Minibinder variants against a bacterial cytoplasmic protein

The target was a bacterial cytoplasmic protein, or possibly one domain of it: MSEAEGKEKLQMSMDPNNLYREDIFTDFKVGRIRQLTPVRVDGGPDKNRKLVFIGETQVRISTNDIIPVQCDIDARNLMEAIEKFPEAVHLQMDRMVKEAQELKRQSESRIIVPGK

The starting design was a 93-residue minibinder: QNIRVYFEEESVDENGNPVFIYDVDLDGNGVIDFPVRVTVVPSEKVLLLYVTIDDPPDEEQYIFLLPKDQGYSDEELIEELQRIIRELIEELQ

The predicted pose of the binder on its target:
Amino acid sequence: MSEAEGKEKLQMSMDPNNLYREDIFTDFKVGRIRQLTPVRVDGGPDKNRKLVFIGETQVRISTNDIIPVQCDIDARNLMEAIEKFPEAVHLQMDRMVKEAQELKRQSESRIIVPGK
Amino acid sequence: QNIRVYFEEESVDENGNPVFIYDVDLDGNGVIDFPVRVTVVPSEKVLLLYVTIDDPPDEEQYIFLLPKDQGYSDEELIEELQRIIRELIEELQ
Repeated sequence: MSEAEGKEKLQMSMDPNNLYREDIFTDFKVGRIRQLTPVRVDGGPDKNRKLVFIGETQVRISTNDIIPVQCDIDARNLMEAIEKFPEAVHLQMDRMVKEAQELKRQSESRIIVPGK
Repeated sequence: QNIRVYFEEESVDENGNPVFIYDVDLDGNGVIDFPVRVTVVPSEKVLLLYVTIDDPPDEEQYIFLLPKDQGYSDEELIEELQRIIRELIEELQ
């Protein structure tokens, strides 16, 4: 096995072909947007990959519980990401609630398998 | 604590979202200390509650998630928002 193959087993190896420069934008109110600009390992722009936007906020469940919310925002620039931020958060919240409701239904419908 | 939260009015913001205004009396002495505004933004499964405490020069916003599967009448929502605001203010004190 080569040294390169052994490094892939470490799972901690950073991929030099998947680098981004990250800018973080916040209004100190609703959350923040992470703009990921693809770069080559020499730091120059990588024109073969597109910008990535990730929205982040914290929401409270109707008690003292705070959960982080992270969602992809399908945008070409920061202004579009800002405009789409509320919709992206709502879609993620709906998704999280649907998943929680499905897990609850599954736990209430448990099937006991004889012999195991 | 003697925190009192009073529903004051319901309105609509520029995007058509319901807005609920509450007055907060921190020590129950009959003097309103600051208002709290709640903008309710519904989606398929949730209500997102944008809770703004306007105590100048400070303005703080908190975002709550409220699942819709229980269904809320207008009165039930006003009462639930009152409870949420009271609990939030108690935590912040």

The site combined a target strand and loop, V59 to N64, with a helical face bearing H90, M93, D94, V97, K98 and Q101. The binder's strand 5 paired with the target backbone at R60, while strand 4 and the preceding loop lay against the helix. Every structure and binding effect described here was computed, not measured.

1. L47I/Y62F gave a predicted gain and was carried forward. Binder residue 47, in strand 4, made no lasting target contact, and either ring at 62, in strand 5, only grazed target R60. Binder E59 gained a salt bridge to target K29, but the edited residues' contacts did not explain the result.

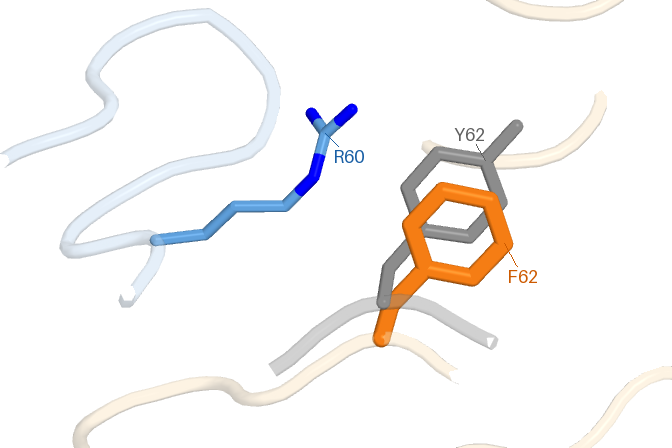
Y62F beside target R60, with the old side chain gray, the new one orange and target residues blue. Only one of the repeated predictions is pictured each time, with dashes for its possible hydrogen bonds; the text follows the consensus of the predictions, so the two can differ.

2. K45Y/V46S brought a large predicted gain and was kept. Binder Y45, in the loop, retained lysine's contacts with target D94 and K98 but left V97. S46, in strand 4, gave up target M93, kept V97 and the backbone hydrogen bond to D94, and added a side-chain bond to D94. Pairing a small hydroxyl with that carboxylate plausibly helped, as might removing a positive charge near K98.

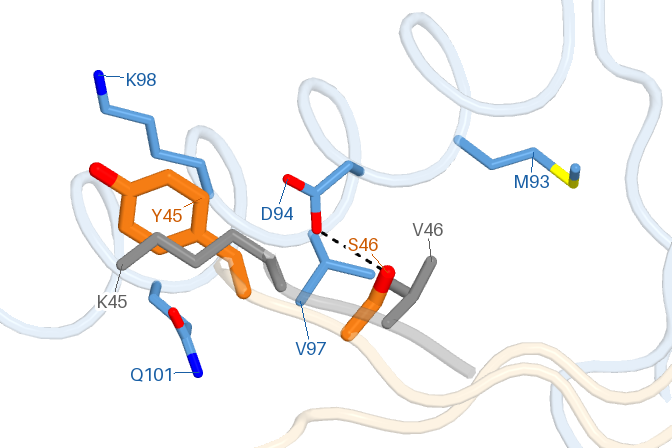
K45Y/V46S with target M93, D94, V97, K98 and Q101.

3. With P67L/E87D, predicted binding was sharply reduced against the best design so far. Binder P67, in strand 5, had brushed target V97 and Q101, and helical E87 had rested against target T63. The variant could not be placed reliably, so the cause remained unclear.

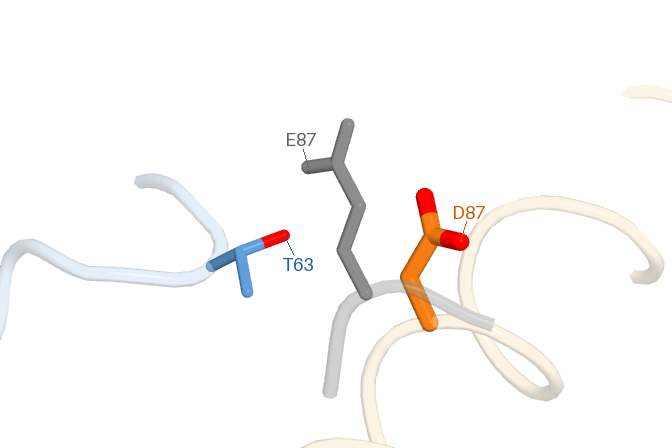
E87D near target T63.

4. L48D/Y50Q caused a large predicted loss. In binder strand 4, L48 had lain against target H90 and M93. Aspartate still touched M93 and hydrogen-bonded to H90, while Q50 lost tyrosine's bond to H90. A charge beside nonpolar methionine was probably costly, though either edit could have been responsible.

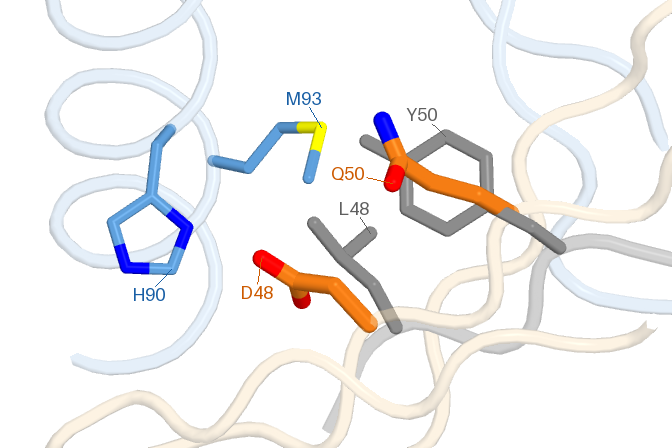
L48D/Y50Q with target H90 and M93.

5. P42R/F62H improved predicted binding and became the best design so far. Binder residue 42, in strand 3, had no persistent target contact before or after. H62 formed a hydrogen bond with target R60, which phenylalanine had only skimmed. The polar ring was the likelier contributor, although it was not tested alone.

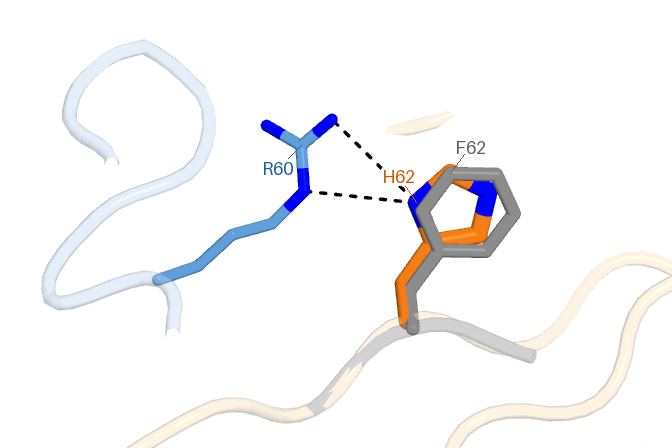
F62H beside target R60.

6. Predicted affinity was much lower for V41L/H62F. Binder L41 reached target H90, which valine had not, while binder Y50 lost its bond to that histidine. F62 leaned against target R60 without hydrogen bonding. Both lost bonds may have mattered, and the added nonpolar contact did not compensate.

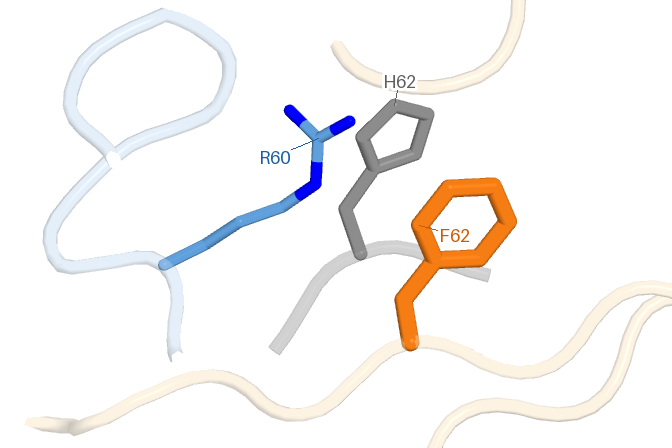
H62F beside target R60.

7. L65F/K68A reduced predicted binding. Binder L65, in strand 5, had bridged target V59, M93 and V97. Phenylalanine kept the backbone bond to R60 but exchanged V59 for target I61, and binder S46 lost V97. Loop residue 68 made no stable contact in either form, suggesting that the bulkier ring disturbed the fit.

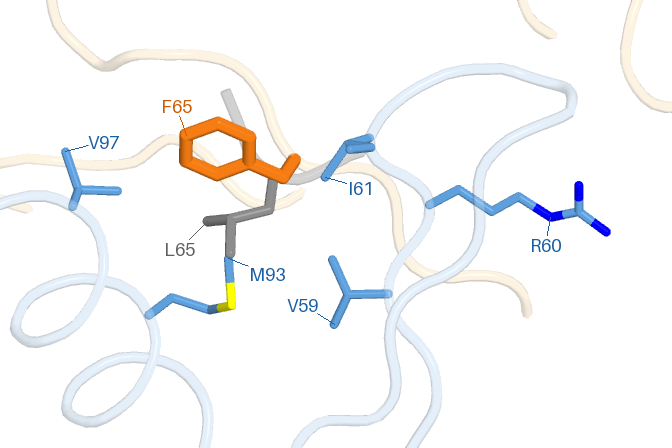
L65F with target V59, R60, I61, M93 and V97.

8. V41L/L65F produced a large predicted loss. Binder L41 only grazed target H90, and F65 again traded target V59 for I61. Binder S43 gained hydrogen bonds to target H90 and D94, so extra polar contacts did not guarantee improvement.

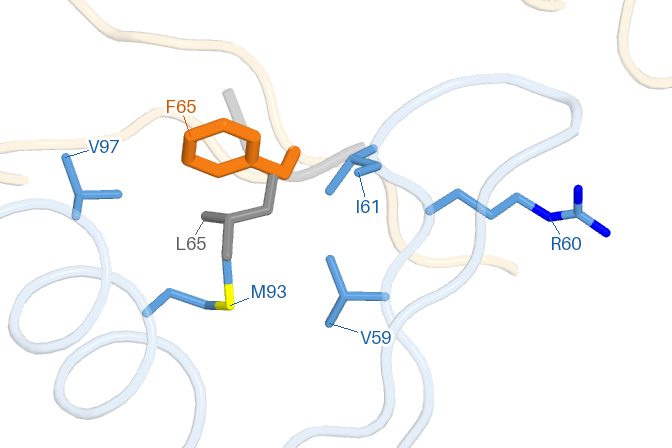
L65F among target V59, R60, I61, M93 and V97.

9. For S43N/S46H, predicted affinity was far lower. Binder N43 hydrogen-bonded to target D94, where serine had simply rested. H46 also bonded to D94 and still touched V97, but the backbone bonds from binder residues 45 and 46 to D94 disappeared. The larger side chains may have pushed the backbone away.

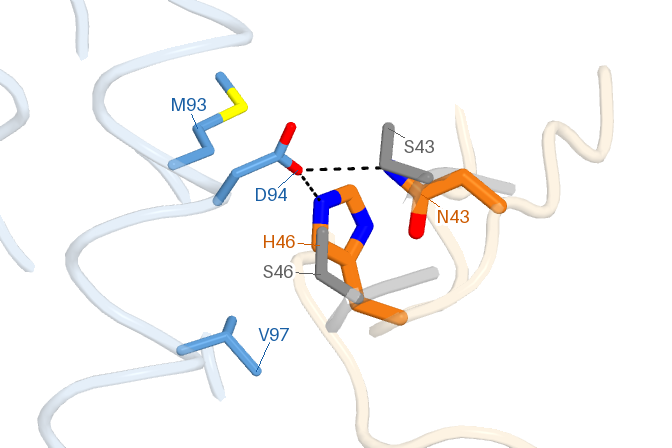
S43N/S46H with target M93, D94 and V97.

10. Y50D/P67A greatly reduced predicted binding. The edits removed binder Y50's hydroxyl, which had bonded to target H90, and P67's ring, which had lightly touched target V97 and Q101. No dependable binding arrangement emerged, leaving the new contacts unknown.

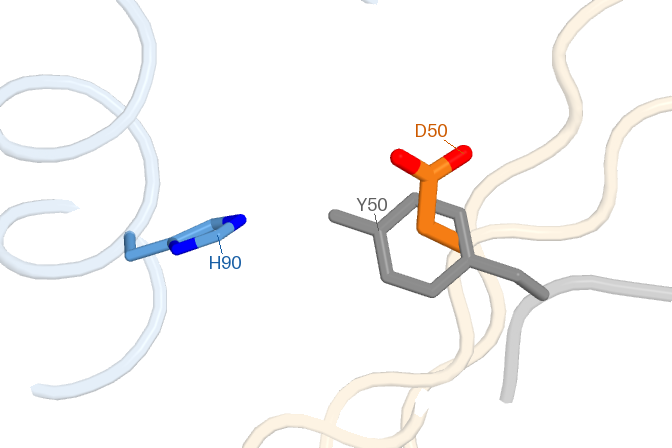
Y50D near target H90.

11. E44K/F64M led to a predicted loss. Binder K44 removed a negative charge near target D94 and made a backbone bond to it. M64, in strand 5, kept phenylalanine's contacts with target R60 and T63 but lost S62. The Y50 bond to target H90 and the L65 contact with target V59 also went. Poorer packing may have outweighed any relief of repulsion.

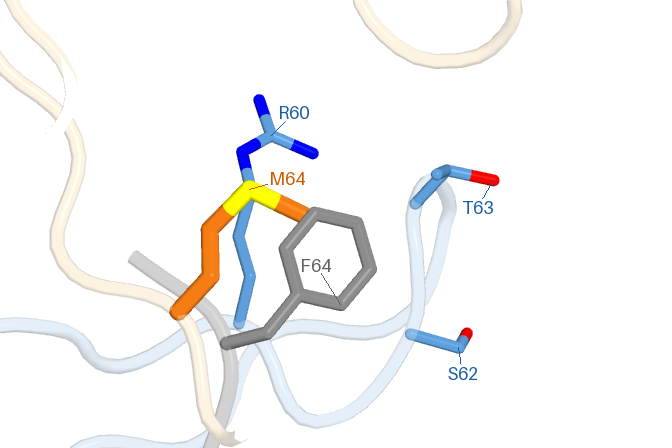
F64M with target R60, S62 and T63.

12. Predicted binding fell steeply with S43M/E44F. Both binder residues had sat beside target D94, but the binder now docked differently. M43 met target D72 and D74, while F44 lay against target Y20, L36, V52 and I54 and made a backbone bond to D72. The newly hydrophobic loop may have favored another surface.

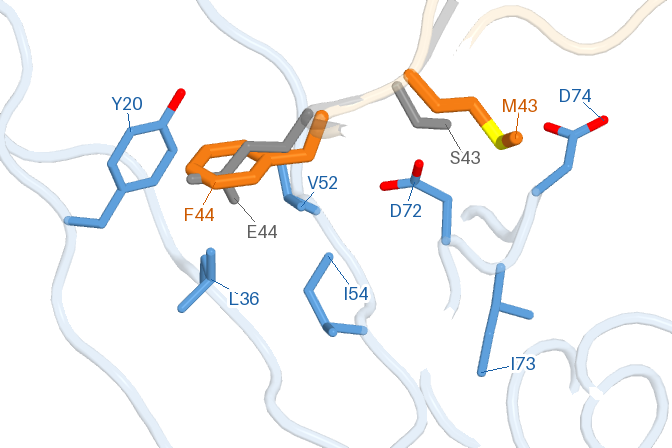
S43M/E44F, with the old binder laid onto the new pose, among target Y20, L36, V52, I54, D72, I73 and D74.

13. H62F/L65F gave a large predicted loss. Binder residue 62 exchanged its hydrogen bond to target R60 for simple packing, and F65 again left target V59 for I61. The drop exceeded that of L65F/K68A, consistent with the histidine bond being useful.

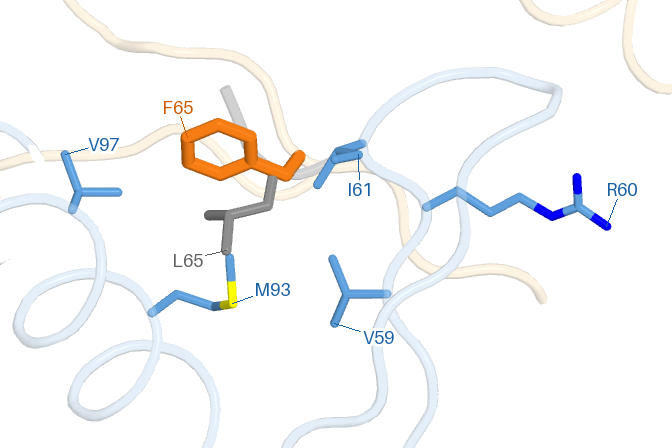
L65F against target V59, R60, I61, M93 and V97.

14. Q61E/L88A left predicted affinity much lower. Binder residue 61, in strand 5, had no lasting target contact either way. Helical L88 had supported target R60, whereas alanine only brushed target T63. Losing nonpolar cover for the arginine was a plausible cause, though the added charge could also have contributed.

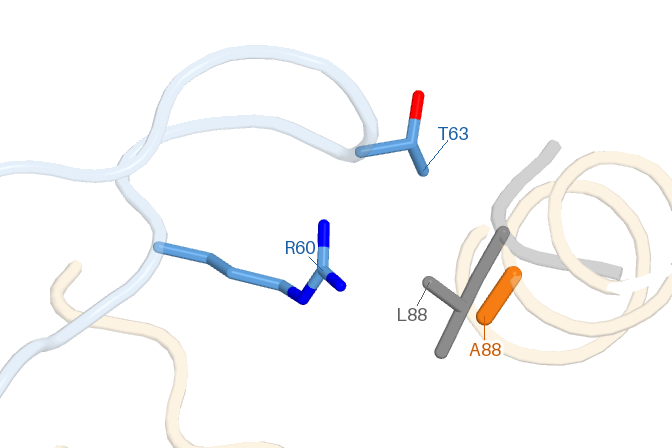
L88A with target R60 and T63.

15. With L65F/P67L, the predicted loss was large. Binder L67 pressed against target V97 more fully than proline had, but no longer grazed Q101. F65 shifted from target V59 to I61 as before, and binder S46 lost V97. Added bulk may have crowded this patch.

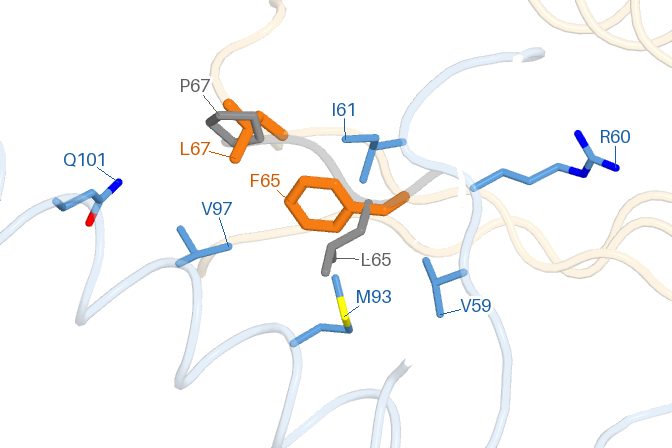
L65F/P67L with target V59, R60, I61, M93, V97 and Q101.

16. S43A/Y50W lowered predicted affinity. Binder A43 touched target D94 as serine had. W50 gave up tyrosine's hydrogen bond to target H90 and reached target V30 instead, suggesting that an aromatic ring did not substitute for the hydroxyl.

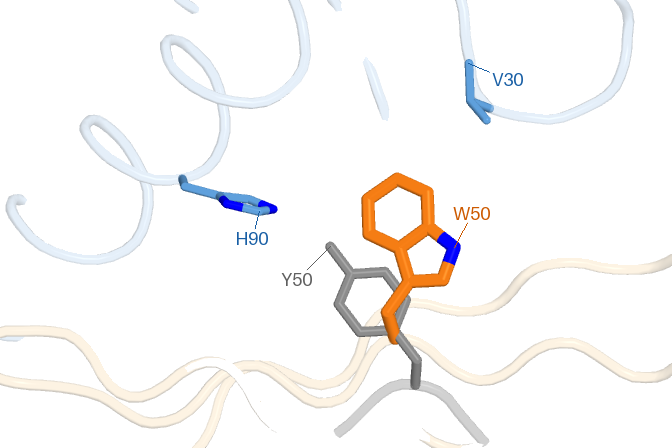
Y50W with target V30 and H90.

17. F64W/L65F strongly reduced predicted binding. Binder W64 retained phenylalanine's contacts with target R60, S62 and T63, while F65 repeated its move from target V59 to I61. Every variant containing L65F had shown a predicted loss, implicating that edit, although it was never isolated.

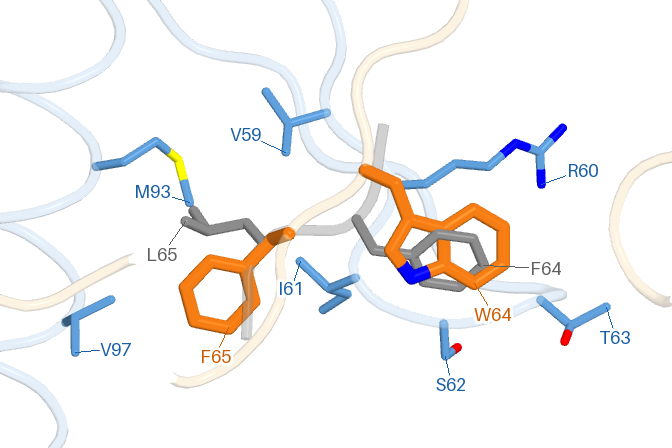
F64W/L65F with target V59, R60, I61, S62, T63, M93 and V97.

The best design overall was variant 5, carrying P42R/K45Y/V46S/L47I/Y62H. It had a confidently modelled interface and much higher predicted affinity than the start: QNIRVYFEEESVDENGNPVFIYDVDLDGNGVIDFPVRVTVVRSEYSILLYVTIDDPPDEEQHIFLLPKDQGYSDEELIEELQRIIRELIEELQ

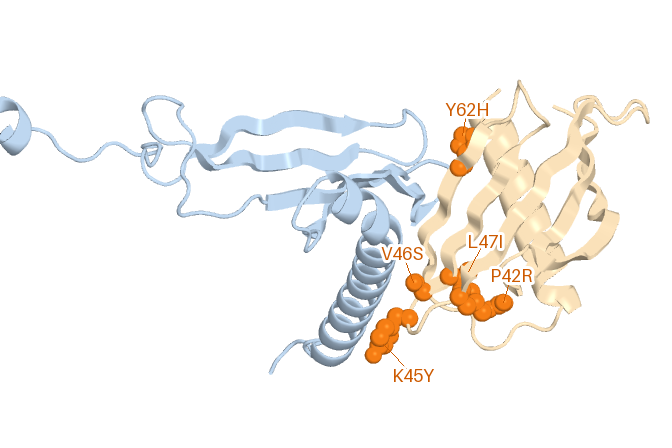
The final complex, with the target pale blue, the binder pale orange and side chains that differ from the start as orange spheres.

The predictions favored a binder that paired its backbone with target R60 through I63 and L65, and surrounded that arginine with hydrogen-bonding H62, aromatic F64 and nonpolar L88. At the target helix, they favored Y45 and a small, polar S46 holding D94, leucine at 48 against H90 and M93, and Y50 bonding to H90. Leucine at 65 suited the hydrophobic patch of target V59, M93 and V97.

With all edits tested in pairs, the cautions remained inferences. The predictions disfavored phenylalanine at binder position 65, a charge at 48, leucine at 41, bulky residues at 43 and 46, a hydrophobic pair at 43 and 44, shortening L88, and replacing Y50, H62, F64 or P67.